Student: One lysine on this target catches my eye, because two acids on the antibody's light chain reach for it at once. The target is the pilus assembly protein PilZ from Burkholderiales, and the binder is an antibody Fv with a heavy and a light chain. The sequences are these.
Target: MSTPPAASTAPRPSVIQLAIKEKAALYAAYIPLFADGGMFIPTTRDYKLGDDVYVLLSLPEDLQRYPVAGKVAWVTPARAAANRTQGVGIRFPADDKSKALKTKIEQILGAHLGSERPTQTI
Starting heavy and light chains: VH: QVHLEESGGGLVKPGGSLRLSCVASGFIFDLFSMSWIRQAPGKGLEWLSYISYSGKIISNADSMKGRFTISRDNARSSLYLQVHSLRVEDTAVYYCARQRLSTFISENAFAHWGQGTLVTVSS VL: QSALTQPPSASGTPGQRVTISCSGSSSILEDTGIHWYQQLPGTAPKLLIYSDNKRPSGVPDRFSGSRSGTSASLAISGLRSEDEADYYCAAELGDSNRWVFGTGTKVTVL

Co-folded model of the target and the binder:
Amino acid sequence: MSTPPAASTAPRPSVIQLAIKEKAALYAAYIPLFADGGMFIPTTRDYKLGDDVYVLLSLPEDLQRYPVAGKVAWVTPARAAANRTQGVGIRFPADDKSKALKTKIEQILGAHLGSERPTQTI
Amino acid sequence: QVHLEESGGGLVKPGGSLRLSCVASGFIFDLFSMSWIRQAPGKGLEWLSYISYSGKIISNADSMKGRFTISRDNARSSLYLQVHSLRVEDTAVYYCARQRLSTFISENAFAHWGQGTLVTVSS
Amino acid sequence: QSALTQPPSASGTPGQRVTISCSGSSSILEDTGIHWYQQLPGTAPKLLIYSDNKRPSGVPDRFSGSRSGTSASLAISGLRSEDEADYYCAAELGDSNRWVFGTGTKVTVL
Repeated sequence: MSTPPAASTAPRPSVIQLAIKEKAALYAAYIPLFADGGMFIPTTRDYKLGDDVYVLLSLPEDLQRYPVAGKVAWVTPARAAANRTQGVGIRFPADDKSKALKTKIEQILGAHLGSERPTQTI
Repeated sequence: QVHLEESGGGLVKPGGSLRLSCVASGFIFDLFSMSWIRQAPGKGLEWLSYISYSGKIISNADSMKGRFTISRDNARSSLYLQVHSLRVEDTAVYYCARQRLSTFISENAFAHWGQGTLVTVSS
Repeated sequence: QSALTQPPSASGTPGQRVTISCSGSSSILEDTGIHWYQQLPGTAPKLLIYSDNKRPSGVPDRFSGSRSGTSASLAISGLRSEDEADYYCAAELGDSNRWVFGTGTKVTVL
């Protein structure tokens, strides 16, 4: 029997708050290569592949807050290439809320989804 | 390279009007929000106005009280500030600025500035 | 004070360390990042530090920022004559698309 009391006595996962106000920042962070979508999360915290990441996300020109629980699919370490930001790429889960979020993000990005601009190196 | 170039300043009498312009290059303008910031001679920096990348969201400093109107023309990569009912205390260098690209509100800083355009309000 | 307050001046000799404080309400300092701008005489401001302690590309590591409680600090180590400038802290007021700049500090190199 596994109970939520472990969350009350153990360190609970931190929630990363992203307030993406710029369409350019959403473009740079979004990962369309994953079937369910994904997002690059800049962070200096050490994550490993498969770790859970919890994000409270605000999208450009949108007053809603979007909770996201994703799993780390890659890690960009500290002191990677000079034009690379430290952080993690997370894969969105295949639940209904995340599918709605994916659709919303892709609607905002529109024609820029196929752009040649670098997405993780701003 | 990101470049911002303001124009439209000059000498104007109290009660007059000007339209300040900021032409952007080196980035895709319609992906970024913009702000106007001013500095009176010998004084500090004062944020004036913000406009979102699409123009849907505008925020103004209380000190502007509807006398200044920010706008943008994304097809021309241009930002504007229409200034009305000018007073001597509006004498300042006016800068346009773009925020750094960030996904965190705590990292929203003005990373790119023009060199400014001087507005002098004098009788 | 609702504004971000800085000392009006600070000074040091070449090679020394100078610190500049930035004080505001706890809501400003608790819920946002403090940024620092350098303004050399006759020029536009330049972003020096963002989000309390992060340096943009091209800013030397002798510039550092920190935050403690209701106060933020900019430190300039290894002071050089070219550091003689005005320095401003700044913050966005929550998630408001509204900004405040600090009162400014003139740094003089003796």
Which residues are involved?

Tutor: The lysine is the target's Lys21, and light Glu92 and Asp95 both form salt bridges with it, while light Asn97 adds a hydrogen bond. The heavy chain covers the neighboring helix around Lys23 and Ala24, the loop at Glu61, and a greasy strand patch near Leu18. Numbering simply runs along each chain. Everything here, shapes and verdicts alike, is a structure model's prediction that no experiment has tested.

Student: Take heavy S52D with light S96G. What does that round do?

Tutor: Heavy Ser52, in the second loop, hydrogen-bonds to the target's Glu61 and packs against it; light Ser96 only grazes Lys21. The pair is expected to hurt badly, so the working design stays put. The model finds no reliable pose, so the new contacts are unknown. A likely factor is like charge, since Asp52 would put an acid beside Glu61.

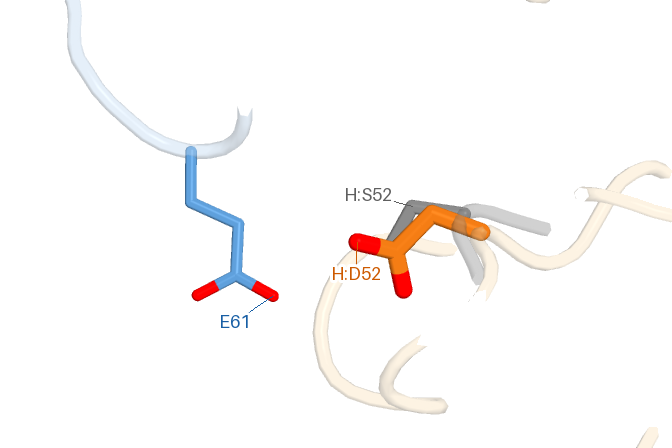
Heavy S52D near the target's Glu61, with the old side chain in gray, the new one in orange and target residues in blue. Each close-up shows one of several predicted models, with close polar atoms joined by dashes; the text counts only contacts that most of the models share.

Student: Next, heavy L31M/S54K/T103V?

Tutor: Leu31, in the first loop, pairs backbone to backbone with Lys23 and Ala24 and packs on both and on His112. Ser54 hydrogen-bonds to Glu61 through backbone and side chain. Thr103, in the third loop, pairs with Ala19's backbone and rests on Ile20. Together the swaps are expected to help a great deal, and all three are carried forward. Met31 now reaches Tyr27 instead of His112, Lys54 lies along Glu61, and Val103 also covers Leu18 and Pro42. Nonpolar valine probably suits that greasy patch, though the round can't separate the three.

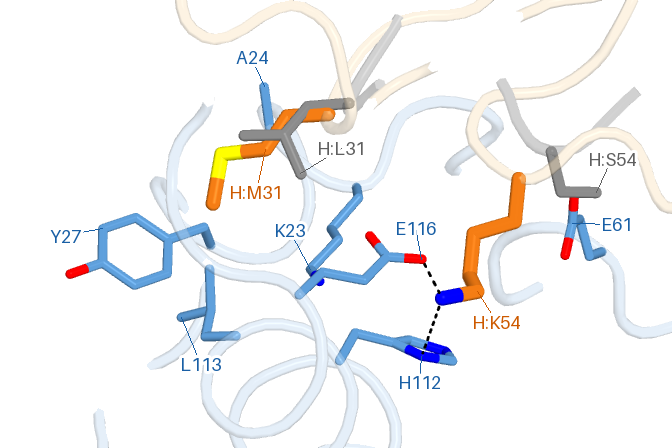
Heavy L31M and S54K beside target residues Lys23, Ala24, Tyr27, Glu61 and His112.

Student: Could lysines work in the first heavy loop, as F32K/S33K?

Tutor: Phe32 packs on Ala24, and Ser33 hydrogen-bonds to Glu22 through both backbone and side chain. This double swap is expected to hurt severely and is dropped. No trustworthy pose emerges, so there are no new contacts to read. Two added positive charges close to Lys21 and Lys23 may be part of the trouble.

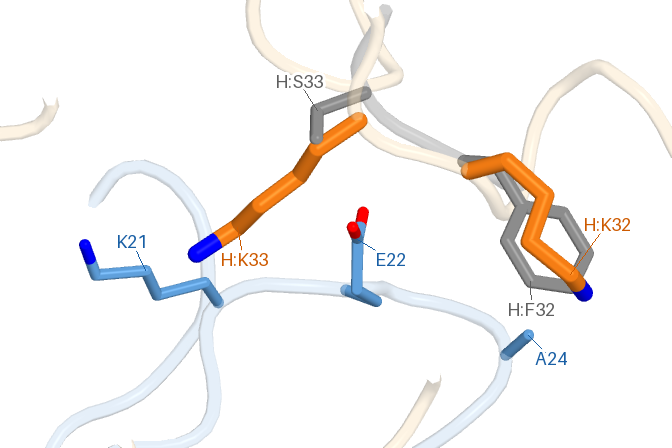
Heavy F32K and S33K, laid onto the earlier design's pose, near target residues Lys21, Glu22 and Ala24.

Student: What about heavy Q99F with light P56A?

Tutor: Neither old residue does much: Gln99 brushes Glu22, and light Pro56 has no lasting target contact. Even so, the round is expected to help, and both swaps join the working design. Phe99 still only brushes Glu22, and Ala56 touches nothing steadily. The contacts don't explain the gain.

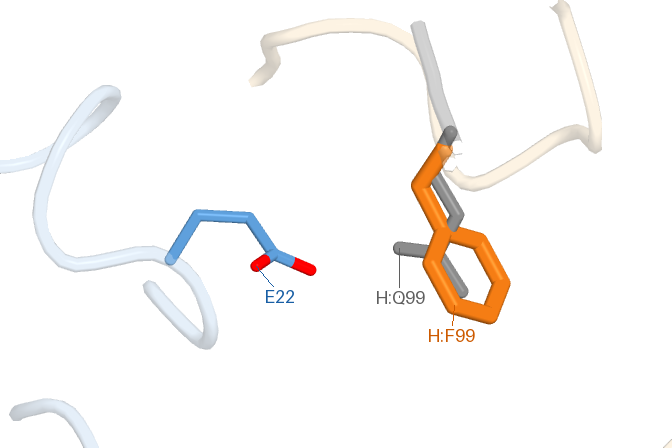
Heavy Q99F near the target's Glu22.

Student: And heavy K54L/I105K with light N97A?

Tutor: Lys54 gives Glu61 a backbone hydrogen bond and packing, Ile105 packs on Ala19, and light Asn97 hydrogen-bonds to Lys21. Changing all three is expected to hurt badly, so none is kept. Leu54 holds the same contacts, but Lys105 merely grazes Ala19 and Ala97 loses the hydrogen bond. The lost polar contact at Lys21 and the charge placed at Ala19 are plausible causes, not separable here.

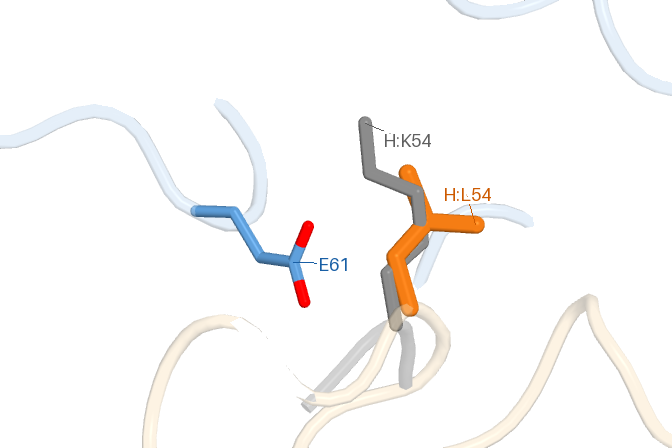
Heavy K54L beside the target's Glu61.

Student: Try heavy Y53P/S102N.

Tutor: Tyr53 lies across Lys23, Pro60 and Glu61; Ser102 barely meets Ala25. The prediction is a large loss, and the working design is unchanged. Pro53 keeps only Lys23, Asn102 is no closer than before, and Ser52 stops packing on Glu61. Ile57 picks up Asp62 and Leu63, apparently too little to make up for it. Proline is probably too small to replace the broad ring.

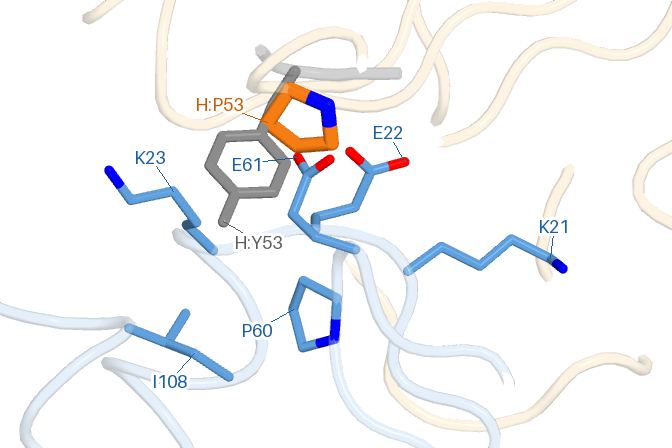
Heavy Y53P near target residues Lys23, Pro60 and Glu61.

Student: Now heavy I105P and light E92R?

Tutor: Ile105 packs on Ala19, while light Glu92 holds its salt bridge to Lys21. This round is expected to hurt, and both swaps are left out. Pro105 still packs on Ala19, and Phe104 even gains Ile41. Arg92, though, sets one positive charge near another, and that repulsion is the likelier cost.

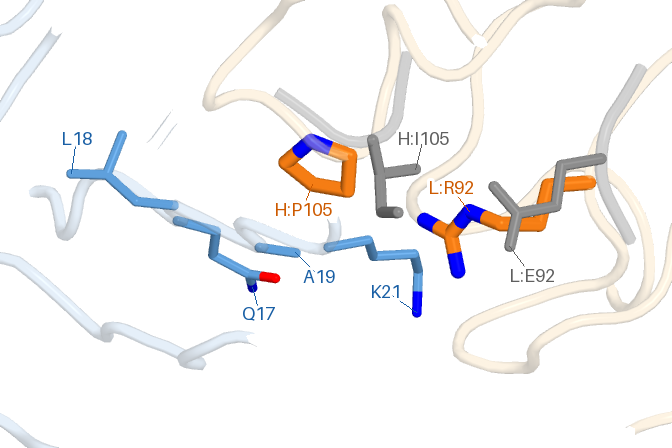
Heavy I105P and light E92R near target residues Ala19 and Lys21.

Student: How about heavy Y50Q/Y53R/F104L?

Tutor: Tyr50 skims Lys21, Tyr53 covers Lys23, Pro60 and Glu61, and Phe104 packs on Leu18 and Pro42. The trio is expected to hurt badly and goes no further. With no dependable pose, its contacts can't be described. Losing three aromatic rings at once is a reasonable suspect.

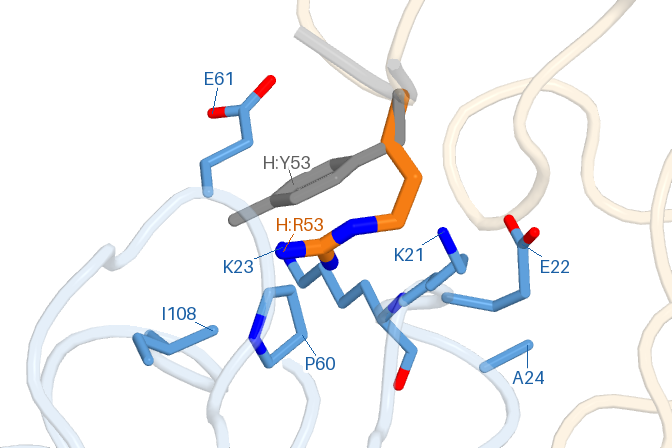
Heavy Y53R, laid onto the earlier design's pose, near target residues Lys23, Pro60 and Glu61.

Student: Heavy F32V/K54S puts the original serine back at 54. Does it matter?

Tutor: Phe32 packs on Ala24; Lys54 packs on Glu61 and gives it a backbone hydrogen bond. The pair is expected to help, so Val32 and Ser54 are carried forward. Val32 only skims Glu22 and Ala24, while Ser54 hydrogen-bonds to Glu61 through side chain as well as backbone. Ile28 also gains His112. Perhaps a smaller residue at 32 lets the neighbors settle, but the swaps came together.

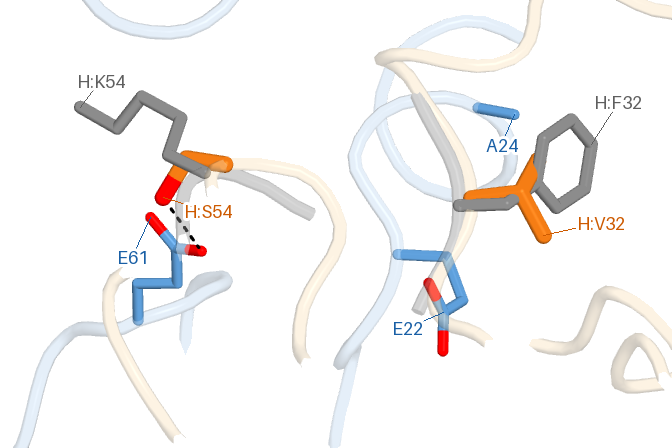
Heavy F32V and K54S near target residues Glu22, Ala24 and Glu61.

Student: Then heavy S52H with light E92Y?

Tutor: Ser52 hydrogen-bonds to and packs on Glu61, and light Glu92 bridges to Lys21. Together these are expected to hurt, and the working design stands. His52 and Tyr92 make only glancing contact, and Ser54 loses both its hydrogen bonds to Glu61. A new backbone hydrogen bond from light Gly94 to Lys21 seems a poor substitute for the lost charge pair.

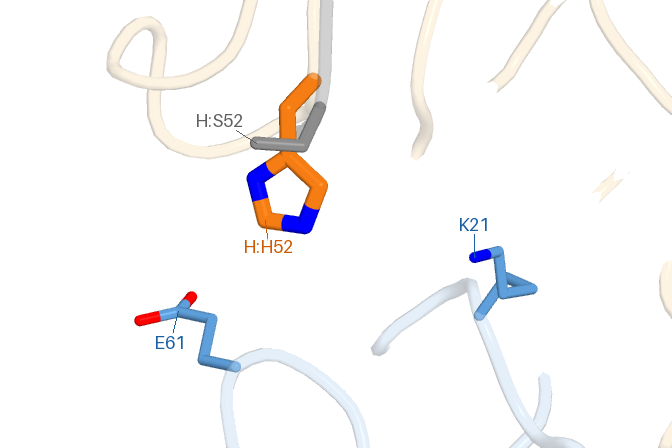
Heavy S52H near target residues Lys21 and Glu61.

Student: Heavy M31Q/S54G?

Tutor: Met31 packs on Lys23, Ala24, Tyr27 and His112 besides its backbone pairing, and Ser54 makes its two hydrogen bonds to Glu61. A heavy loss is expected, so both swaps are rejected. Gln31 keeps the pairing and hydrogen-bonds to His112 but leaves Tyr27; Gly54 has only its backbone bond. Trading a greasy side chain for a polar one probably costs more than the new hydrogen bond returns.

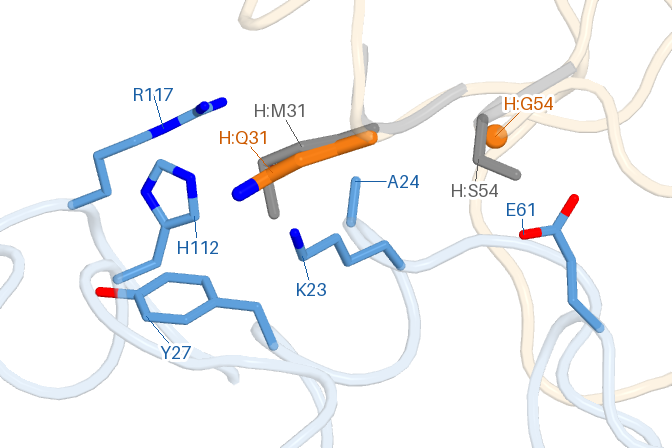
Heavy M31Q and S54G near target residues Lys23, Ala24, Tyr27, Glu61 and His112.

Student: And heavy Y53F/F99L?

Tutor: Tyr53 packs on Glu22, Lys23, Pro60 and Glu61, and Phe99 brushes Glu22. The pair is expected to make next to no difference, so the working design is retained. Phe53 keeps all but Glu22, and Leu99 still only brushes the target. The ring seems to matter more than its hydroxyl, unless the two swaps offset each other.

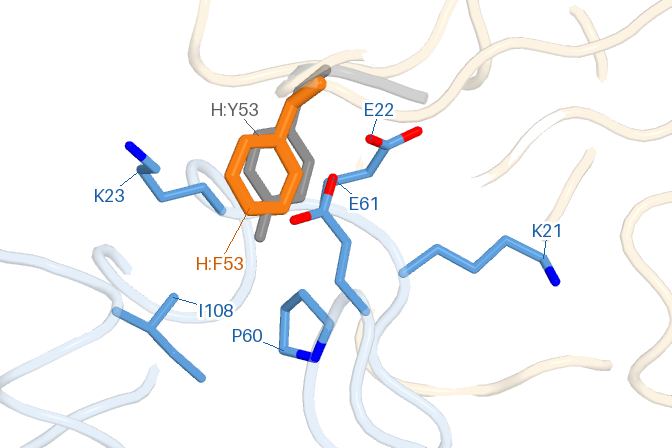
Heavy Y53F near target residues Glu22, Lys23, Pro60 and Glu61.

Student: What of heavy R100P/L101G with light E92L?

Tutor: Arg100 has no steady target contact, Leu101 packs on Glu22 and Ala24, and light Glu92 bridges to Lys21. The combination is expected to hurt badly and is discarded. The whole pose shifts: Gly101 pairs with Ala25's backbone, Leu92 and Pro100 touch nothing steadily, and Val103 loses Leu18 and its pairing with Ala19. Lost greasy packing and lost charge may both contribute.

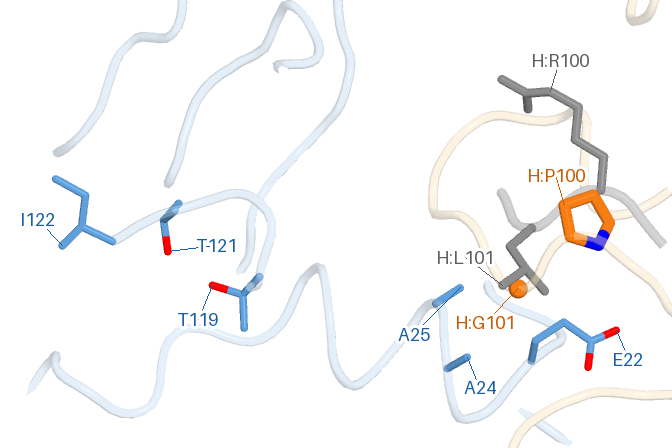
Heavy R100P and L101G near target residues Glu22, Ala24 and Ala25.

Student: Would heavy V32K/S54N reach Glu22?

Tutor: Val32 only skims Glu22 and Ala24, and Ser54 has its two hydrogen bonds to Glu61. The round is expected to hurt badly, so neither swap stays. Lys32 does form a salt bridge with Glu22. But Ser33 loses its side-chain hydrogen bond there, Met31 loses its pairing with Lys23, and Asn54 lacks the backbone bond. The new charge pair apparently doesn't repay those losses.

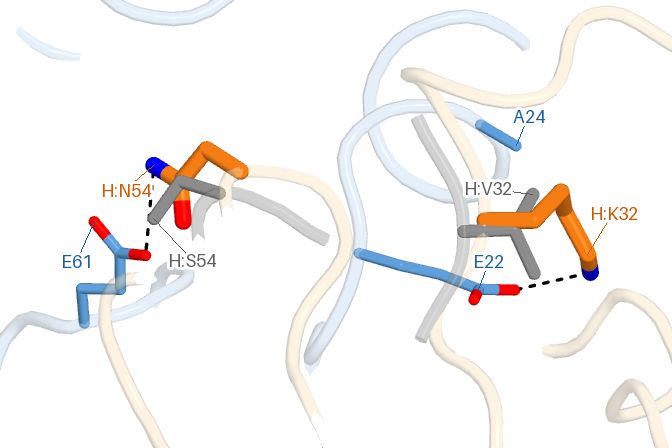
Heavy V32K and S54N near target residues Glu22, Ala24 and Glu61.

Student: Heavy S54K/I57H brings lysine back at 54. What then?

Tutor: Ser54 hydrogen-bonds twice to Glu61, and Ile57 packs on it. The swaps are expected to hurt, and the working design holds. Lys54 and His57 both pack on Glu61, His57 adds Leu63, and Lys56 gains hydrogen bonds, though Ile28 leaves His112. On contacts alone this looks richer, so they don't explain the loss.

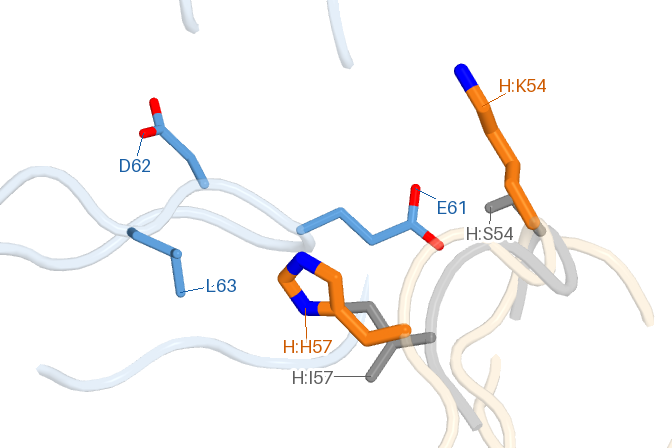
Heavy S54K and I57H near target residues Glu61, Asp62 and Leu63.

Student: So where does the working design end up?

Tutor: The best of the series is the design from the F32V/K54S round. It differs from the start by heavy L31M, F32V, Q99F and T103V and light P56A, and its predicted gain over the start is large.
Final heavy and light chains: VH: QVHLEESGGGLVKPGGSLRLSCVASGFIFDMVSMSWIRQAPGKGLEWLSYISYSGKIISNADSMKGRFTISRDNARSSLYLQVHSLRVEDTAVYYCARFRLSVFISENAFAHWGQGTLVTVSS VL: QSALTQPPSASGTPGQRVTISCSGSSSILEDTGIHWYQQLPGTAPKLLIYSDNKRASGVPDRFSGSRSGTSASLAISGLRSEDEADYYCAAELGDSNRWVFGTGTKVTVL

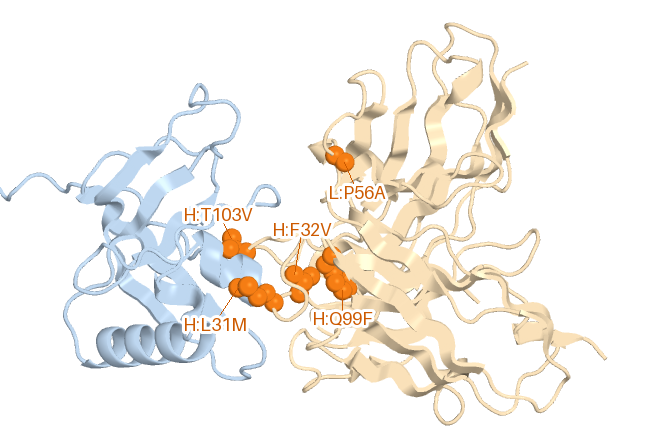
The whole final complex, target in pale blue and binder in pale orange, with the side chains that differ from the start as orange spheres.

Student: What does this target want from a binder?

Tutor: At Lys21, the predictions favor acids on the light chain: every round replacing Glu92 loses, though always alongside other swaps. Asp95 was never varied, and Asn97 lost only in a bundle. At Glu61, they favor small hydroxyls at heavy 52 and 54; lysine at 54 has a mixed record. Heavy 53 wants a flat aromatic ring, tyrosine or phenylalanine. Against the helix, heavy 31 favors a greasy side chain, 32 a modest nonpolar one, and 33 its serine. In the third heavy loop, Leu101, Val103, Phe104 and Ile105 supply nonpolar cover, with valine at 103 seen only in a winning bundle. What the predictions disfavor is added positive charge near Lys21 and Lys23, an acid facing Glu61, and proline or glycine where a side chain does the packing. Since most swaps came in groups, treat these as leanings, not rules.